Designing a minibinder against SecA

The target is preprotein translocase subunit SecA from Bacillaceae, possibly just one domain of it.

Target sequence: MIVVHYIEKNVELLNQLLKNVPNEGDVIHIKGRKGTVLNVNPVNDKHVNVIVELEVIKKVQILAKDDKKRRR

Starting binder sequence: SSEEEIIDRIIREKVEEFERTGSTSALLEAIAEVFERNPEALAYLLRYLRENSPKAARIVRENPEDWAAESELAEALRAVIEILLR

Backbone model:
Amino acid sequence: MIVVHYIEKNVELLNQLLKNVPNEGDVIHIKGRKGTVLNVNPVNDKHVNVIVELEVIKKVQILAKDDKKRRR
Amino acid sequence: SSEEEIIDRIIREKVEEFERTGSTSALLEAIAEVFERNPEALAYLLRYLRENSPKAARIVRENPEDWAAESELAEALRAVIEILLR
Repeated sequence: MIVVHYIEKNVELLNQLLKNVPNEGDVIHIKGRKGTVLNVNPVNDKHVNVIVELEVIKKVQILAKDDKKRRR
Repeated sequence: SSEEEIIDRIIREKVEEFERTGSTSALLEAIAEVFERNPEALAYLLRYLRENSPKAARIVRENPEDWAAESELAEALRAVIEILLR
């Protein structure tokens, strides 16, 4: 197994033990958050840095407009 | 030296590294090395954490599914955590 270091914006989020290292473009889930693998950088035979971009948790529907825009 | 002596040394060195640096990767290396050599020795590792590094024991106990993504490892750890770290 390999220690995978998940990194977002130069901050290490967590480490995982995985049998197979993710590939660039893969969709992953970290603590219930969905993310995409941006880069895979091997460090040595036991450690890999995986750069990710996690989805914005609050998909505040900024366009979830009040359907009563023509308010009264 | 025997496999037990090798496992014991790995555990001591990685836990000491964790205590010195705070790096969870050292704990994960220990878990991986022990599991790959002798899965039954996971109980010895977790007992060692409980007795010698309560901080590491908490890290392993809390949300093991977050870092132990492989099903075989997760299953083995969950059983031992339930018995030793509850």

Every structure and outcome described here is a prediction from a structural model, plausible but unverified by experiment.

What happens when the starting binder receives the replacements E36T/E70Q/L73D? The combination is disfavored by the calculation. Originally, binder E36 hydrogen-bonds to the backbone of target M1. Binder E70, in a loop, lies against target M1, L18 and K19 and bonds to the K19 backbone, while binder L73, in helix 5, rests on target M1 and L17. The variant cannot be placed reliably on the target. A charge in place of the nonpolar L73 is a plausible cause, but this trial cannot separate the three changes. The starting design remains the template, the best design so far, on which the next trial is built.

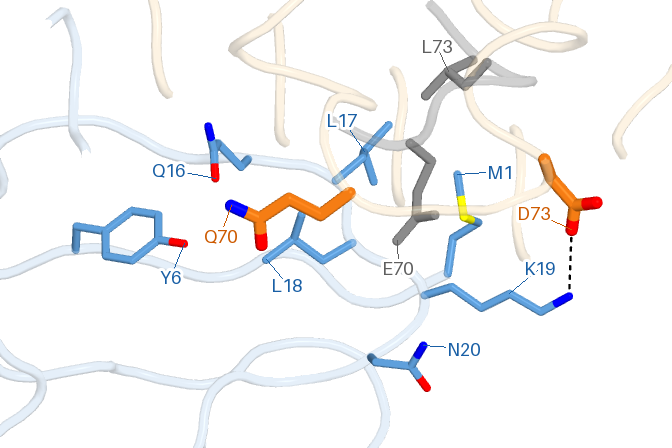
E70Q and L73D near target M1, L17, L18 and K19, with old side chains in gray, new ones in orange and target residues in blue. Dashes in these pictures mark polar contacts in a single prediction; the text counts only contacts that most of the models share.

How does the binder respond to A32G, which removes a methyl group from helix 2? It becomes far superior by the score. The alanine sits against target M1 and L17, whereas glycine only grazes them, and binder E29 gains a contact with target K46. Glycine usually costs a helix some stability, so one inference is that space here is tight enough for the missing methyl to let the helix settle better against the target. A32G enters the template.

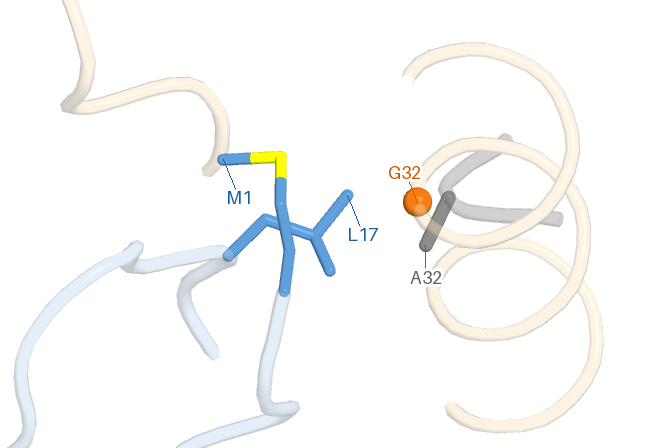
A32G beside target M1 and L17.

And if the same position takes a leucine, G32L? This replacement is predicted to be severely damaging. The glycine's light touch on target M1 and L17 gives way to a complex with no dependable arrangement. Leucine would seem a good chemical match for those nonpolar neighbors, but the order of glycine, then alanine, then leucine suggests that size matters more here.

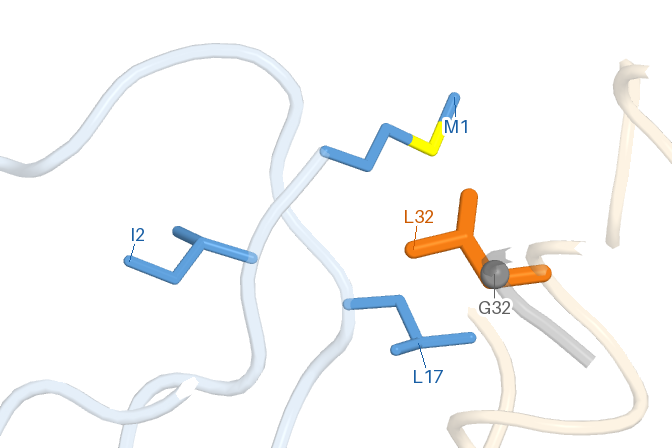
G32L with target M1, I2 and L17.

What does leucine do in the binder's loop, as A69L? The calculation strongly disfavors it. The alanine only brushes target Q16, L17 and L18, and with leucine the model no longer positions the binder with confidence. A faint contact need not mean a vacant pocket: the loop may run too close to this target strand to admit a branched side chain.

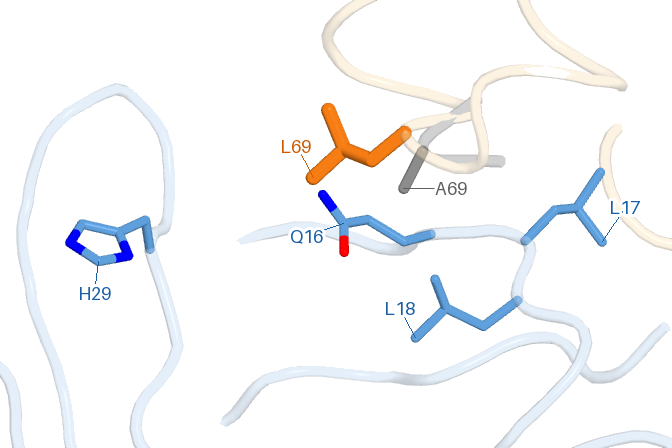
A69L, laid onto the template's pose, with target Q16, L17, L18 and H29.

What follows from S25N, which trades a hydroxyl for an amide in binder helix 2? The result is far inferior by the score. Serine makes only glancing contact with target V3, H5, N15 and H47. Asparagine hydrogen-bonds to target N15 and leans on H47, but binder E29 loses its packing against target K46. The larger residue may shift the helix, so that a new hydrogen bond comes at the expense of the fit nearby.

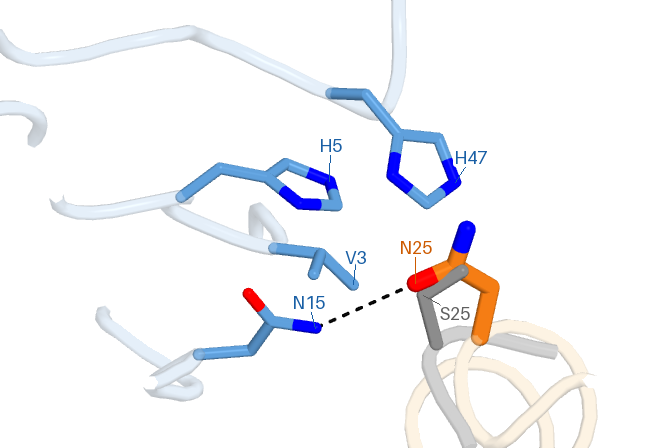
S25N among target V3, H5, N15 and H47.

How do three conservative replacements, L28M/I31V/D66E, fare together? They are heavily disfavored by the calculation. In binder helix 2, M28 keeps the leucine's contacts with target V3, N15 and L17 and adds Q16, and V31 still meets target L17. The clearest loss is in the loop. Binder D66 has a backbone hydrogen bond to target Q16 and both packing and a salt bridge with target K31, while E66 merely skims that region. The longer acid may misalign these interactions, although its effect is not isolated.

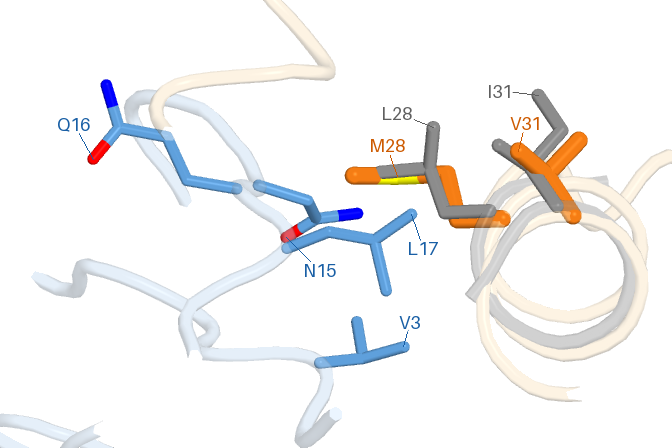
L28M and I31V facing target V3, N15, Q16 and L17.

What comes of reversing a charge in the binder's loop with E70R? The predicted damage is large. Glutamate lies along target M1, L18 and K19 and hydrogen-bonds to the K19 backbone, whereas the arginine variant yields no trustworthy placement. Arginine cannot stand in for a carboxylate as a hydrogen-bond acceptor, and its positive charge probably sits poorly near the target lysine.

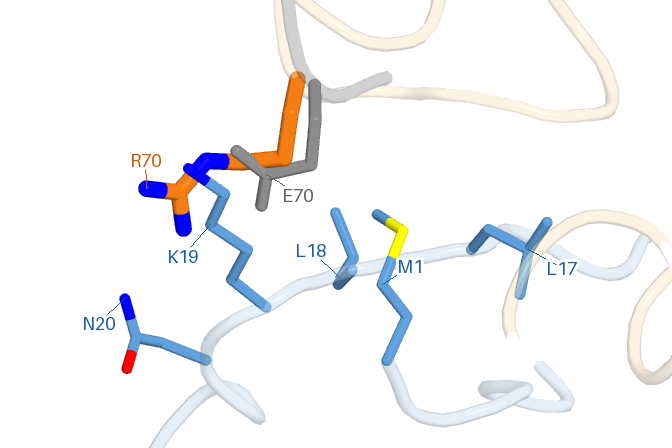
E70R, laid onto the template's pose, with target M1, L17, L18, K19 and N20.

Suppose binder helix 2 carries an aromatic ring, through E29Y: what then? The variant is inferior by the score. Glutamate contacts target K46 and hydrogen-bonds to target H47. Tyrosine preserves the K46 contact but loses the hydrogen bond. This patch of lysine and histidine appears to suit an acidic acceptor better than a bulky neutral ring.

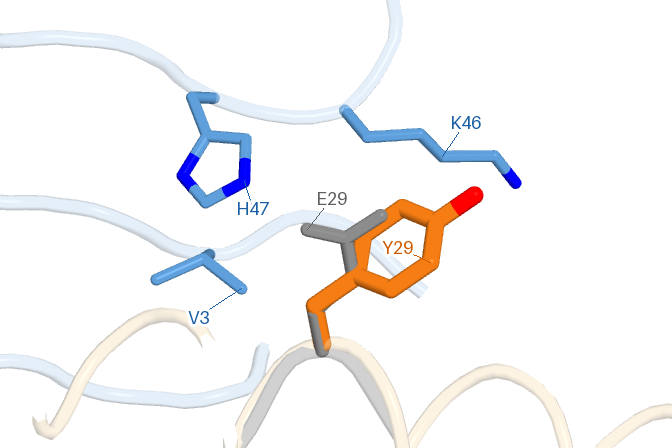
E29Y near target V3, K46 and H47.

What is the joint effect of S25N/E36D/I83E? It is predicted to be damaging, though less so than S25N alone. Binder N25 again bonds to target N15 and rests against H47. Binder D36 retains the glutamate's packing and backbone-directed hydrogen bond with target M1, and position 83, in helix 5, has no stable target contact either way. This time the contact between binder E29 and target K46 is not lost. The companion replacements seem to soften the cost of N25, but neither can be singled out.

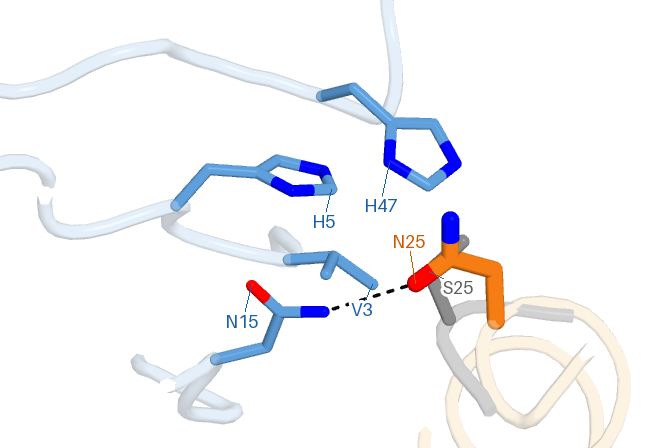
S25N, from the triple replacement, with target V3, H5, N15 and H47.

How does a polar ring behave in the binder's loop, as A69H? The calculation disfavors it, though less sharply than leucine. Where alanine hardly reaches the target strand, histidine lies against target Q16 and hydrogen-bonds to it. Both larger residues lose to alanine, which suggests that bulk is unwelcome here and that a polar contact repays only part of its cost.

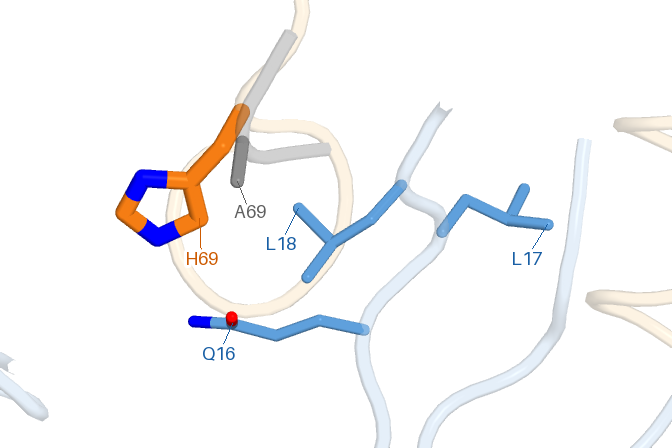
A69H alongside target Q16, L17 and L18.

What about exchanging one aromatic residue for another in that loop, W67F? This design is much inferior by the score. Binder W67 pairs with target L17 through a backbone-to-backbone hydrogen bond and also presses against it. With phenylalanine, the binder's position becomes uncertain. Since phenylalanine offers the same backbone groups, the larger tryptophan ring may be what holds the loop in shape for pairing.

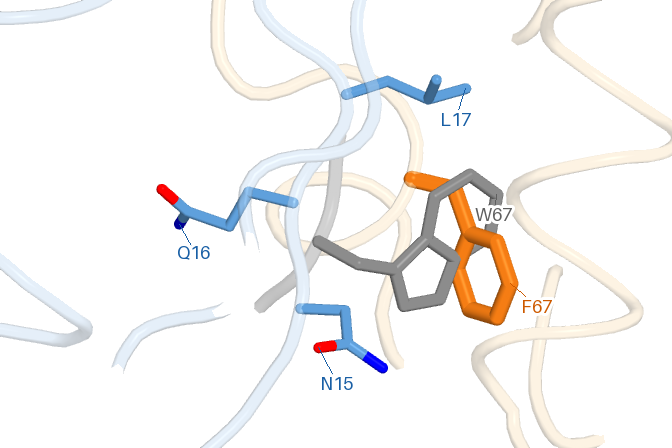
W67F next to target N15, Q16 and L17.

Where does L28V, a shorter nonpolar side chain in binder helix 2, leave the design? It is strongly disfavored by the calculation. Leucine spans target V3, N15 and L17, and with valine no convincing complex emerges. Valine probably lacks the reach to cover these strand residues, and its branching close to the backbone is also less suited to a helix.

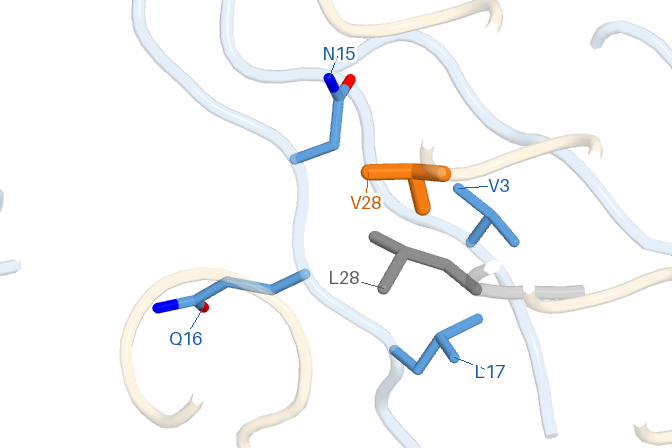
L28V opposite target V3, N15, Q16 and L17.

What does a charge reversal in binder helix 2, E36R, bring? It is predicted to be damaging. Glutamate lies against target M1 and hydrogen-bonds to its backbone, while arginine keeps only a marginal contact. M1 begins the target chain as modelled, and its backbone amino group would be expected to prefer a carboxylate to a positive side chain.

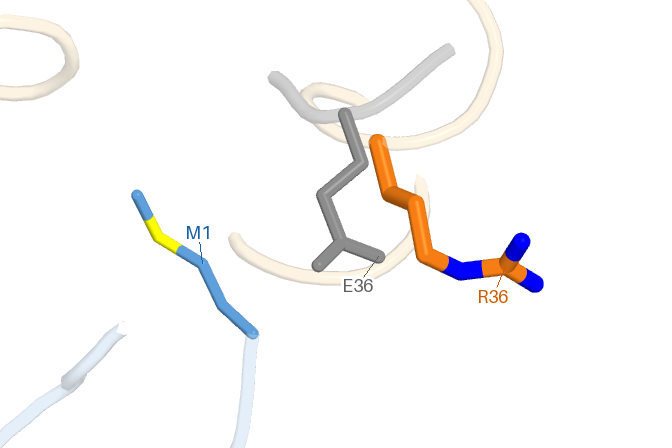
E36R beside target M1.

Does it matter if an acid in binder helix 5 is shortened, as in E72D? It does, and the change is predicted to be advantageous. Both acids form a salt bridge with target K19, and elsewhere binder F35 loses its contact with target M1. These contacts do not explain the gain, though a shorter side chain might give up less freedom in forming the same bridge. The template now carries A32G/E72D.

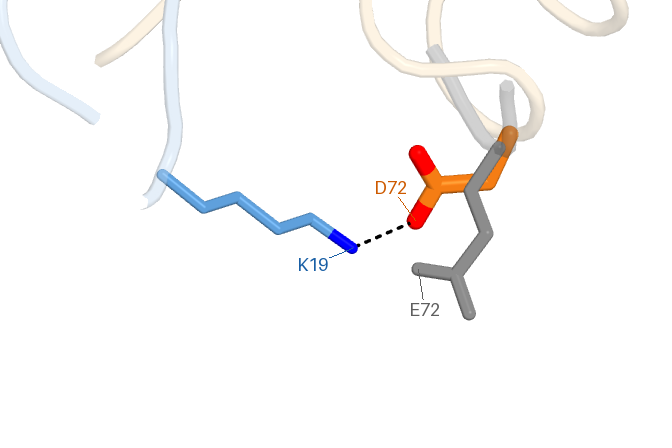
E72D with target K19.

How does S25N/E36D/I83E perform on this updated template? It is again inferior by the score. Binder N25 replaces the serine's faint contacts with a hydrogen bond to target N15 and packing against H47, binder D36 keeps the interactions with target M1, and binder E83 has no lasting partner on the target. Binder F35 regains its contact with target M1, yet the combination still falls short.

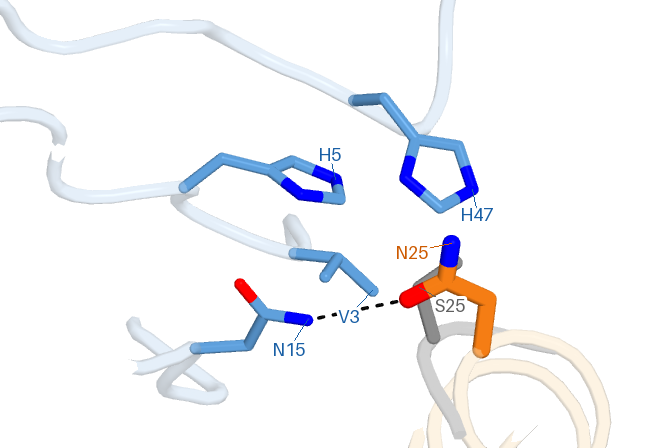
S25N, within the triple replacement on the updated template, near target V3, H5, N15 and H47.

And S25N by itself on the same template? The calculation disfavors it by a wide margin. Asparagine once more engages target N15 and H47, which serine scarcely touches, and binder E29 once more loses its packing against target K46. On both templates that loss accompanies the larger penalty, consistent with N25 disturbing the helix's fit. It cannot be the whole explanation, because the triple replacement also does poorly without that loss.

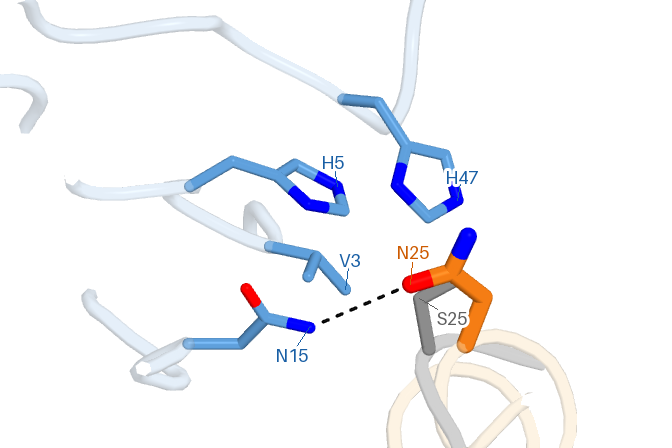
S25N alone, with target V3, H5, N15 and H47.

What results from E36D/K55R/A57F? This combination is favored by the calculation. Binder D36 keeps the hydrogen bond to the backbone of target M1 but gives up the glutamate's packing there, while binder F35 returns to contact with M1. Binder positions 55 and 57, in helix 4, make no persistent target contact before or after, so any effect of theirs is presumably indirect. No trial isolates any of the three, and all pass into the template together.

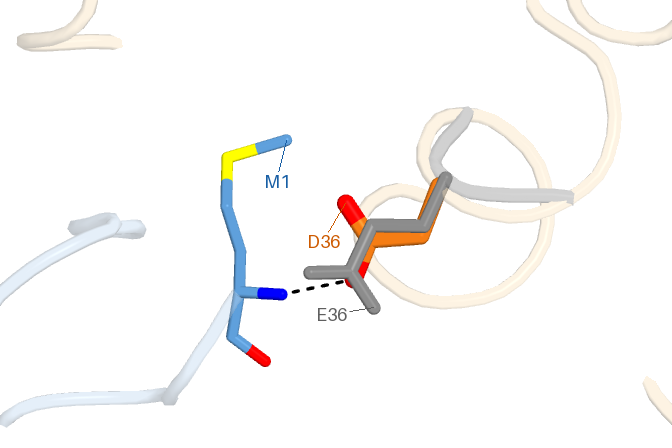
E36D next to target M1.

What is the effect of Y44R, in binder helix 3? It is predicted to be tolerated, leaving the design about level with the template. Neither tyrosine nor arginine holds a contact with the target, which probably explains why so large a chemical change matters so little. The template keeps Y44.

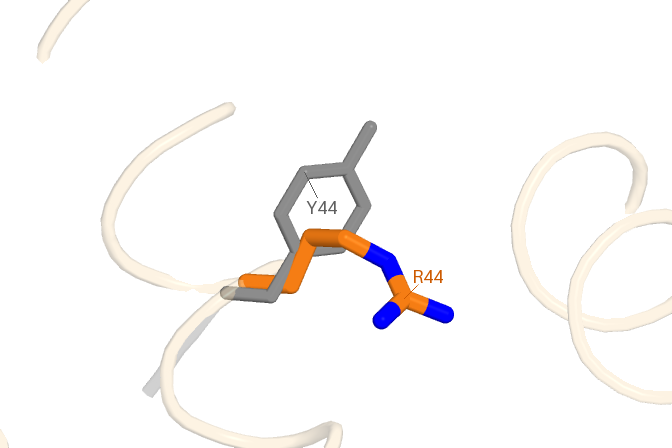
Y44R, with no target residue close enough to be drawn.

The best design overall therefore carries A32G/E36D/K55R/A57F/E72D. It is far superior to the starting design by the score, and its interface is predicted with confidence.

Final binder sequence: SSEEEIIDRIIREKVEEFERTGSTSALLEAIGEVFDRNPEALAYLLRYLRENSPRAFRIVRENPEDWAAESDLAEALRAVIEILLR

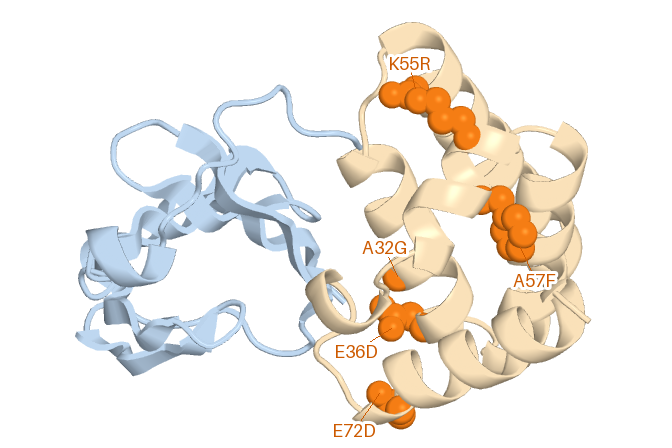
The whole final complex, with the target in pale blue, the binder in pale orange and the side chains that differ from the start as orange spheres.

What, then, does this target want from a binder? The predictions favor a close nonpolar fit over target M1, V3 and L17, supplied by binder L28, I31, F35, W67 and L73. Leucine at 28 and tryptophan at 67 are much preferred to the smaller residues tried. In the binder's loop, the backbones of D66 and W67 hydrogen-bond to target Q16 and L17, respectively.

Around that center, the predictions favor acids on the binder: E29 for target K46 and H47, E33 for K46, aspartate or glutamate at 36 for the M1 backbone, D66 for K31, E70 for the K19 backbone, and aspartate over glutamate at 72 for the K19 side chain.

They also favor small binder residues at several points of light contact, namely glycine at 32, serine at 25 and alanine at 69. By these calculations, the changes to avoid are enlarging those three residues, even when that adds a hydrogen bond, shrinking L28 or W67, and trading acids for tyrosine at 29 or arginine at 36 or 70.